User: What surface does this nanobody cover on phosphomannomutase from Rhodobacterales?

Target, possibly a single domain: MFTIEHEFDSTVITLVDEGQVPLQEDVVVNGFEECITVEQYDTRLNQIQKITLSIAQMRDLGAAISLPEGVYSRSDALPSGALTSDTQSSDTQS

Starting nanobody: QVQLVESVGGLVQPGDSLRLSCAASGPDFDKLGYAWFRQVPGKEREFVSHIRRNGGTRYADSVEGRFTISRDSAKRTVYLQMNTLAPEDTAAYYCAASSFRGLRLRYDGIYDSWGQGTLVTVSS

This is the structural model for those sequences.
């Protein structure tokens, strides 16, 4: 699931993994006018990891994972459609 | 960075209540999330509670129903109300802060600002 919050100068997207175990830690995507940052807590290092992407790199990532060959597959069927952007925003136990 | 200073803790008896406060100095009090952790000497630091910038709260199972985290933006202060204290609540209590916007905020590595800690002793 994901939530979207708008700040004055940025957009904050939080991704919460609900898929198959092992579940990944939350991902925070900060969208700025000229770049995007992606943050995640790393349980092994006990710290937040952060990378910076251009808008073009983020669009290229989205395009790549929409293709069957862009996602690792060991006999799994891959969905081709986009997920809805509307999702519940909640404070969950974790 | 925000600076955090906890109130003086105390020695109390089982069943008593105690309220800890954590004064936060620095910019953007309302843009941070806050947490309380506790540590018994020789043991790992344990999550107690957090309050997100939007006001959402969570508690460790061991304290849920007994402890309440809150904040007061006008006083720039975070509180931990501890009711029905028991000897197993004896620990050093730490206030912590983070700008991280994730929902799973139990890990101490998420917090980049920490108070000095305050001792709470519940006699047995």
């Amino acid at each position: 699931m994901f939530t979207i919050e708008h700040e004055f100068d940025s957009t904050v997207i939080t991704l919460v993994d609900e898929g198959q175990v092992p579940l990944q830690e939350d991902v925070v995507v900060n969208g700025f006018e000229e770049c995007i940052t992606v943050e995640q807590y790393d349980t092994r290092l006990n710290q937040i990891q952060k990378i910076t992407l251009s808008i073009a790199q983020m669009r290229d990532l989205g395009a790549a994972i929409s293709l069957p060959e862009g996602v690792y597959s060991r006999s799994d069927a891959l969905p081709s459609g986009a997920l809805t952007s509307d999702t519940q925003s909640s404070d969950t136990q974790s | 960075q925000v600076q955090l200073v906890e109130s003086v803790g105390g020695l109390v008896q089982p069943g008593d209540s105690l309220r800890l406060s954590c004064a936060a100095s620095g910019p953007d009090f309302d843009k941070l999330g806050y947490a309380w952790f506790r540590q018994v000497p020789g043991k790992e630091r344990e999550f107690v509670s957090h309050i997100r910038r939007n006001g959402g709260t969570r508690y460790a199972d061991s304290v849920e129903g007994r402890f309440t985290i809150s904040r007061d933006s006008a006083k720039r202060t975070v509180y931990l109300q501890m009711n029905t204290l028991a000897p197993e609540d004896t620990a050093a209590y730490y206030c912590a802060a983070s700008s991280f916007r994730g929902l799973r905020l139990r890990y101490d590595g998420i917090y980049d600002s920490w108070g000095q800690g305050t001792l709470v002793t519940v006699s047995s």

Model: It covers strands bearing hydrophobic side chains, with acidic residues alongside. Structures and binding effects here all come from computed models of the complex, not measurements. Numbering is sequential along each chain, not an antibody scheme.

The binder's CDR3 loop makes most contacts, reaching target V12, V16, V28, Y41 and I48 and acids including E5, E7 and D26.

User: What do binder swaps R58V and F100Q do?

Model: The variant is predicted to bind far worse than its parent, the starting design. CDR2's R58 has no steady contact, while F100 rests against target V28, E39 and I48. Losing that ring plausibly hurts, but the variant has no reliable pose to check.

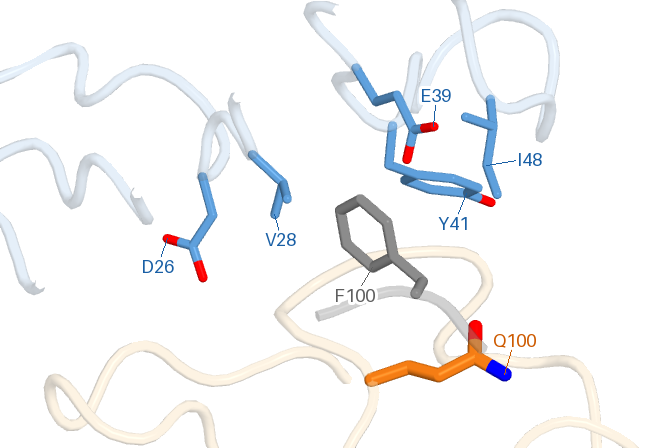
F100Q near target V28, E39 and I48, with the old side chain gray, the new orange and target residues blue. In every panel, a dashed line is a polar contact in that particular model; only those that persist from model to model count as bonds in the text.

User: And R52P with R106K?

Model: Computed binding goes down, and the pose is uncertain. Neither arginine, in CDR2 and CDR3 respectively, steadily touches the target, so contacts offer no explanation.

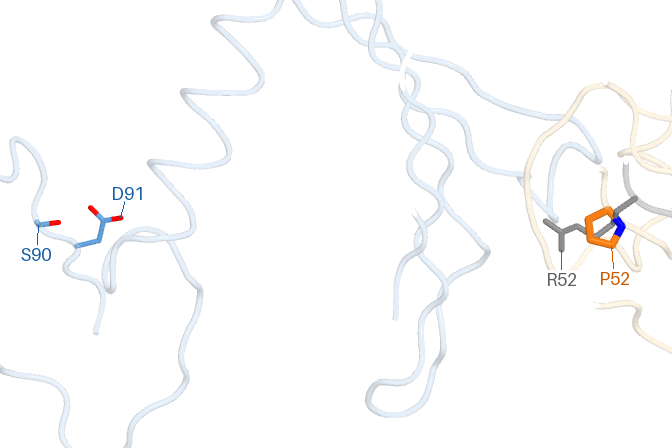
R52P near target S90 and D91.

User: R58Q alone?

Model: It scores below the parent, without a dependable pose. The swap removes a positive charge but no lasting contact, leaving the cause unclear.

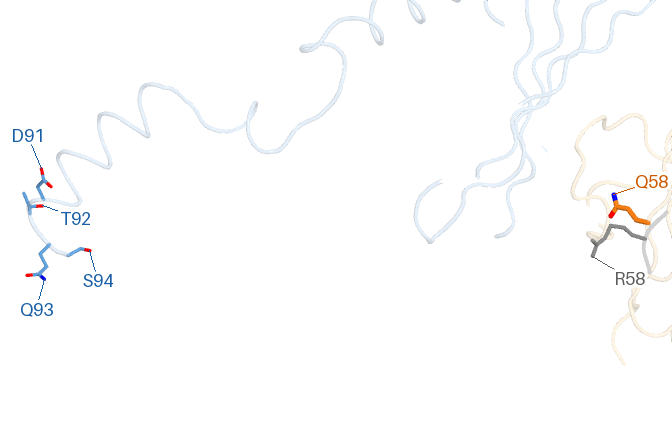
R58Q near target D91 through S94.

User: What about L105I and G109L in CDR3?

Model: They are predicted to be very damaging. L105 has no regular partner, but G109's backbone hydrogen-bonds to target N46. Leucine may crowd that spot, though the new arrangement is unresolved.

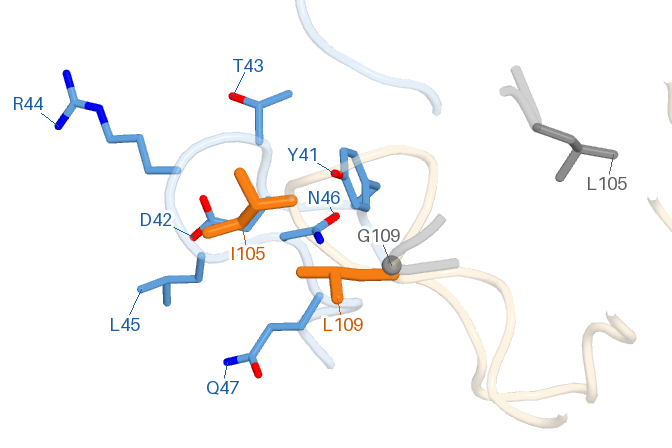
G109L and L105I overlaid on the parent's pose, near target Y41 through Q47.

User: R58F with R101Q?

Model: This variant is predicted to bind more weakly, with no trustworthy pose. R101 forms salt bridges with target E5 and E7, which neutral glutamine cannot make. The swap at non-contacting R58 may also contribute.

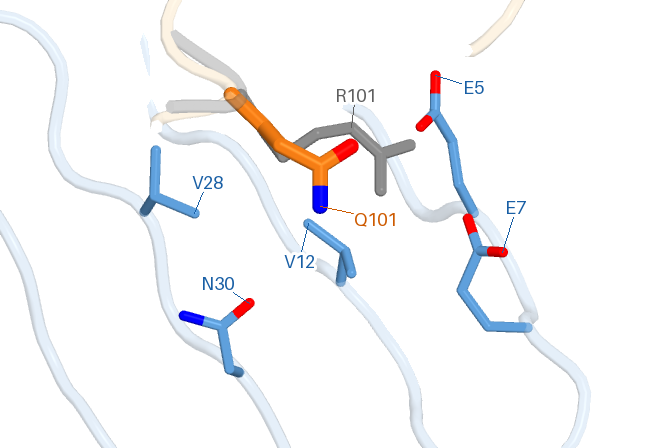
R101Q near target E5, E7 and V12.

User: H50N in CDR2?

Model: Computed binding drops. H50 makes no persistent contact and the variant cannot be placed reliably, so the reason is unknown. The starting design remains the parent.

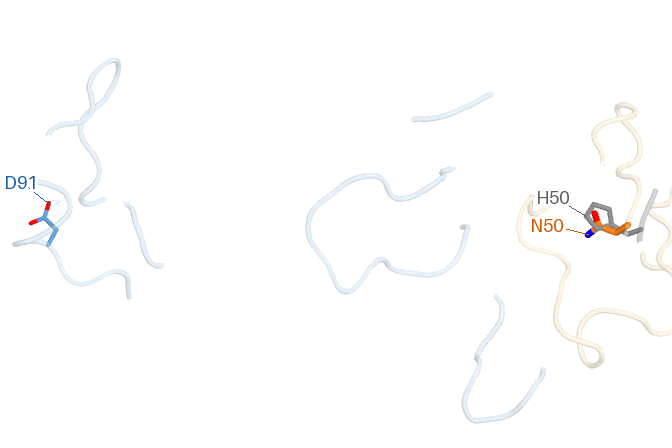
H50N near target D91.

User: R104H in CDR3?

Model: It is predicted to bind better and becomes the parent. Arginine's salt bridge to target D26 disappears, as do its hydrogen bonds to the D17 and Q24 backbones. Histidine keeps the packing and backbone bond with D26 and adds a side-chain hydrogen bond there. A compact polar partner apparently suits this aspartate.

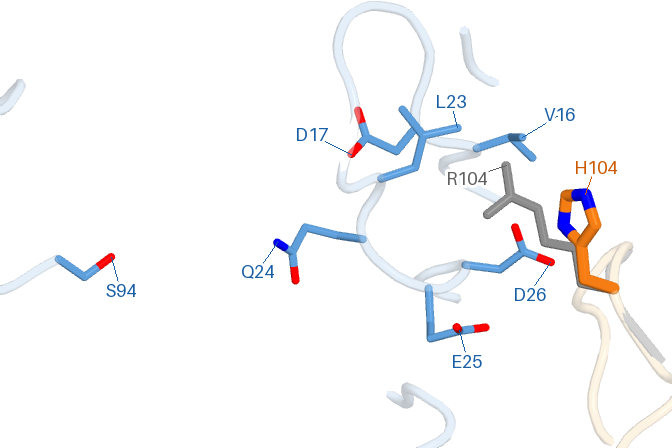
R104H near target D17, Q24 and D26.

User: R101K, Y107F, G109R and I110Y together?

Model: They score far below the parent and yield no credible pose. All four alter contacting residues: R101 at target E5 and E7, Y107 at E25 and Y41, G109 at N46, and I110 at Y41. Their effects cannot be separated.

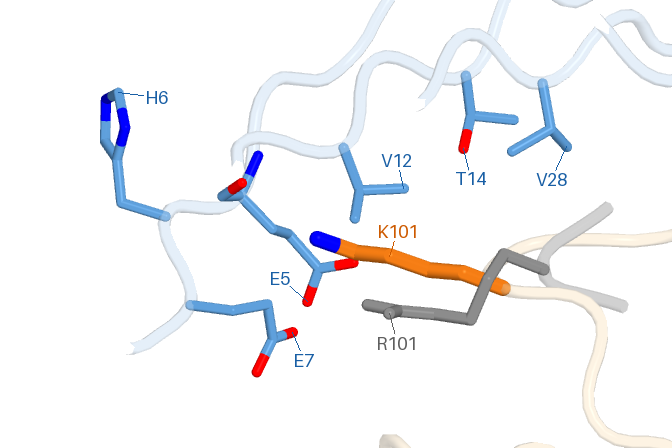
R101K overlaid on the parent's pose, near target E5 and E7.

User: L103F with Y107G?

Model: Computed binding falls sharply, so the parent stays. L103 touches target V16 and bonds to D26 through its backbone, while Y107 lies against E25 and Y41. Enlarging one and removing the other might unsettle CDR3, but the pose is too uncertain to tell.

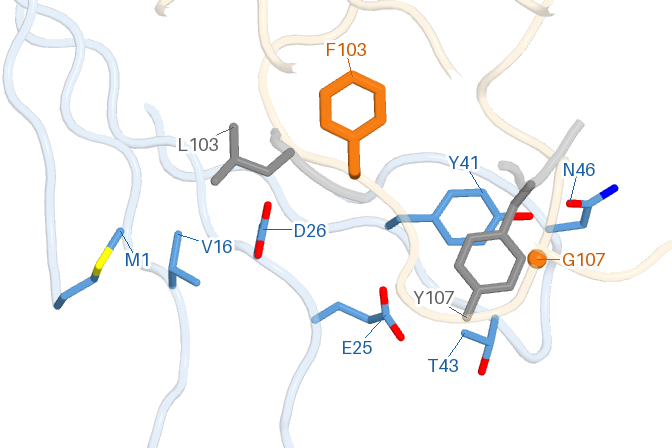
L103F and Y107G near target V16, E25 and Y41.

User: F100Y, G102A, L103F and D108T?

Model: This variant is predicted to bind more tightly, and all four carry forward. Y100 keeps the ring's contacts and adds a hydrogen bond to target Y41's backbone. A102 settles against D26, which glycine only grazes, and F103 reaches M1 as well as V16. T108 loses aspartate's bond to N46.

Elsewhere, binder R101 gains a backbone bond to target T14, and binder Y107 meets T43. Fuller packing probably helps, though no swap is isolated.

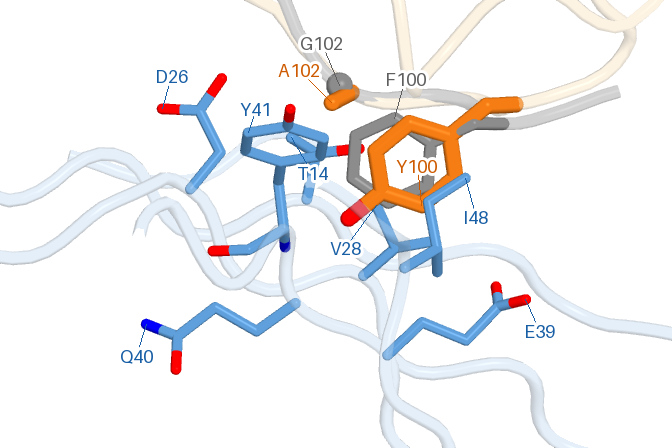
F100Y and G102A near target D26, V28 and Y41.

User: R53H and L105M?

Model: Computed binding goes up, making this the parent. In CDR2, position 53 trades a salt bridge with target E7 for a hydrogen bond to E5. Position 105 still lacks a steady partner, and binder Y100 loses its bond to Y41. These contacts do not clearly explain the gain.

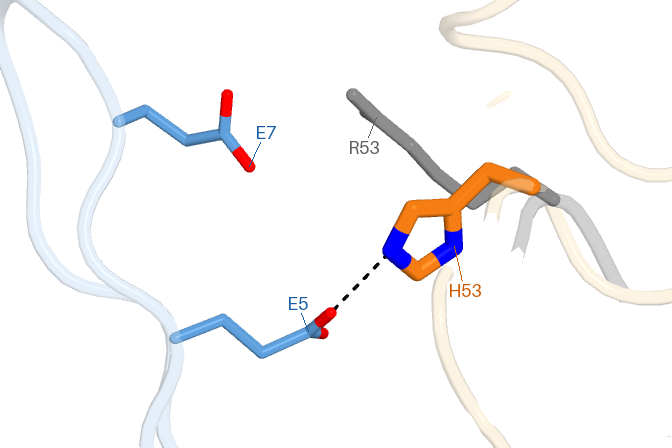
R53H near target E5 and E7.

User: I110Q with D112E?

Model: The pair is predicted to be tolerated, scoring about level, and is not kept. Glutamine leans on target Y41 as isoleucine does, suggesting that this contact accepts a polar side chain. Neither acid at 112 engages the target consistently.

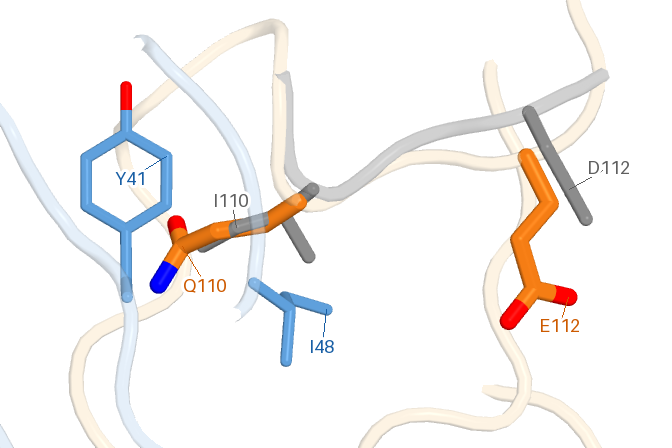
I110Q and D112E, with target Y41 and I48.

User: Y107G with I110Q?

Model: This scores above the parent and replaces it. Glycine gives up tyrosine's hydrogen bond to target E25 and its packing against E25, Y41 and T43, only brushing Y41 and N46. Q110 still touches Y41, and binder Y100 regains its bond to that residue's backbone.

Removing the ring may let the loop settle differently. Yet Y107G scores far worse alongside L103F on an earlier parent, so context seems to matter.

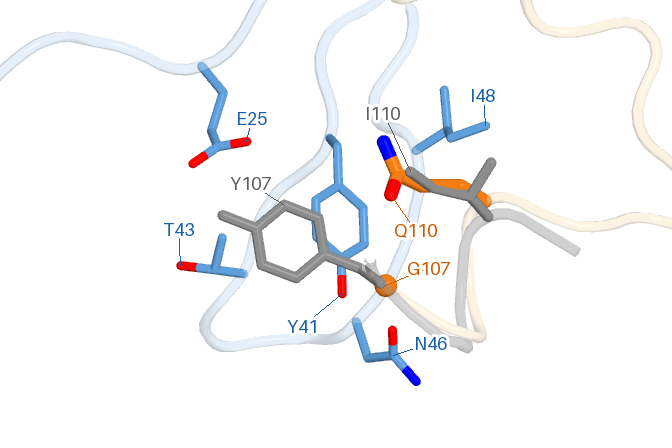
Y107G and I110Q near target E25, Y41 and T43.

User: H53D, F103R, G107T and Q110N?

Model: The variant is predicted to bind far worse, in a different pose. The parent's F103 covers target M1, T3, T14 and V16, whereas R103 pairs with E5 and E7 and touches V12 and V28. T107 meets Y41 and I48, while positions 53 and 110 lose their contacts. The acids may draw the new arginine over and displace the loop.

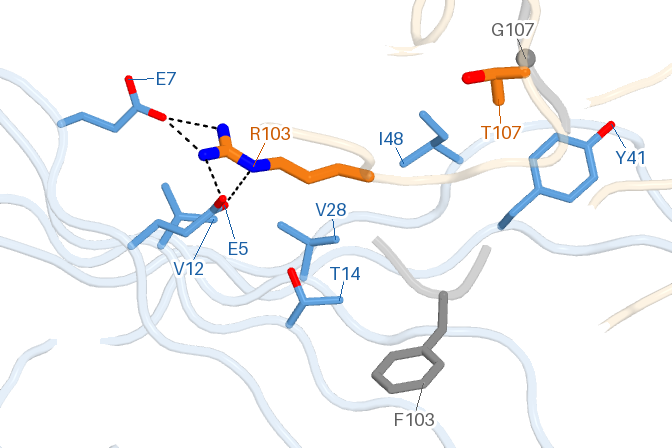
F103R and G107T near target E5, E7 and Y41, with the parent overlaid on the new pose.

User: R101Y and G109A?

Model: Computed binding goes down steeply. Y101 touches target E5 and V12 and keeps the backbone bond to T14, but the salt bridges vanish. A109 retains its bond to N46 and adds packing there, while binder Y100 loses its Y41 bond. The missing charge is a likely cause, though not isolated.

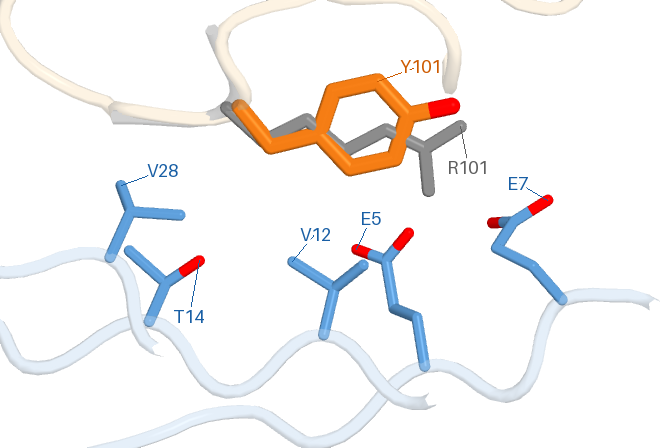
R101Y near target E5, E7 and V12.

User: Y100H with F103N?

Model: It is predicted to bind much more weakly, with no settled pose. Smaller, more polar residues replace the rings covering target V28 and I48, and M1 and V16, probably weakening both hydrophobic contacts.

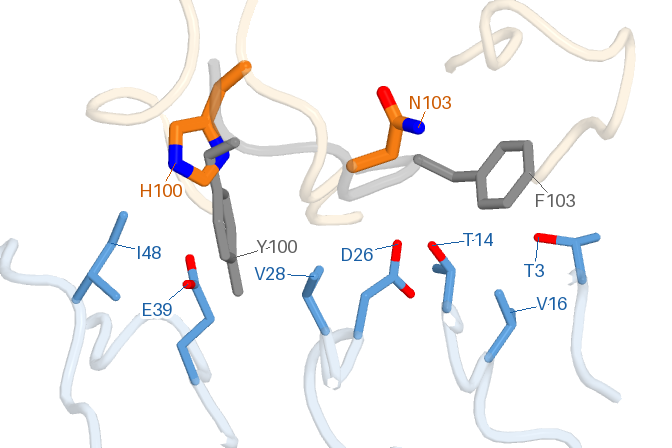
F103N and Y100H near target V16, V28 and I48.

User: And Y100H by itself?

Model: That alone is predicted to be severely damaging. The pose shifts, and histidine holds none of tyrosine's contacts with target V28, E39, I48 or Y41. The larger, more hydrophobic ring appears to anchor the loop.

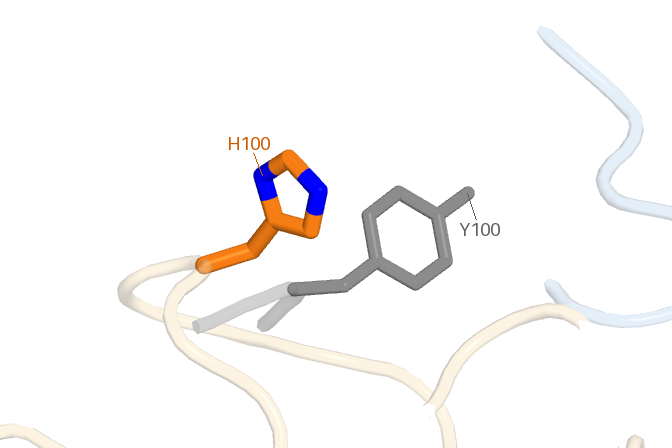
Y100H, with the parent overlaid on the new pose.

User: K31R, Y100F, R101K and Q110G?

Model: The variant scores far below the parent. F100 keeps its packing but lacks the hydrogen bond to target Y41. K101, although positive, loses the salt bridges to E5 and E7, perhaps because it lacks arginine's reach and broad charged tip. G110 only skims Y41 and I48, and CDR1's position 31 stays marginal. Several losses may add up.

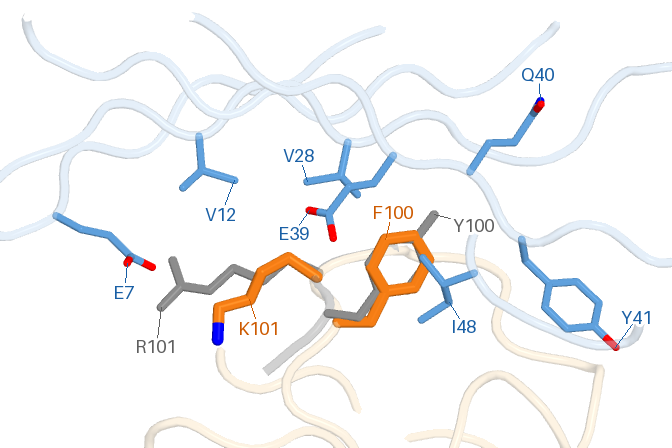
Y100F and R101K near target E7, V28 and Y41.

User: Which design comes out best overall?

Model: The one carrying R53H, F100Y, G102A, L103F, R104H, L105M, Y107G, D108T and I110Q. It is predicted to bind far better than the start, with a confidently modelled interface in which T108 also hydrogen-bonds to target N46.

Its sequence: QVQLVESVGGLVQPGDSLRLSCAASGPDFDKLGYAWFRQVPGKEREFVSHIRHNGGTRYADSVEGRFTISRDSAKRTVYLQMNTLAPEDTAAYYCAASSYRAFHMRGTGQYDSWGQGTLVTVSS

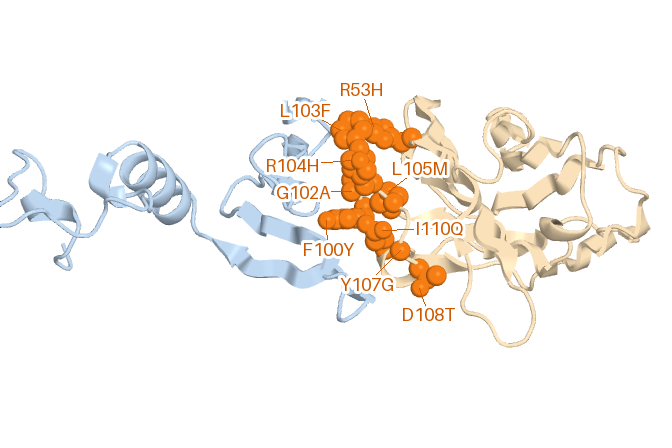
The whole complex, with the target pale blue, the binder pale orange and side chains differing from the start as orange spheres.

User: What does this target want from a binder?

Model: The predictions favor a CDR3 that lays aromatic rings on the strands and offers polar partners to the acids. Tyrosine at 100 covers target V28, E39 and I48, phenylalanine at 103 covers M1 and V16, and arginine at 101 bridges E5 and E7. Binder A102 and H104 fit around target D26, with histidine preferred over arginine at 104. In support, binder H53 meets E5, T108 and G109 meet N46, and glutamine or isoleucine at 110 meets Y41.

They disfavor histidine at 100 most directly. Evidence from combined swaps also argues against replacing R101 or G109, or making 103 polar. Even CDR2 positions 50 and 58 deserve caution, since single swaps there lower computed binding despite their lack of steady contacts.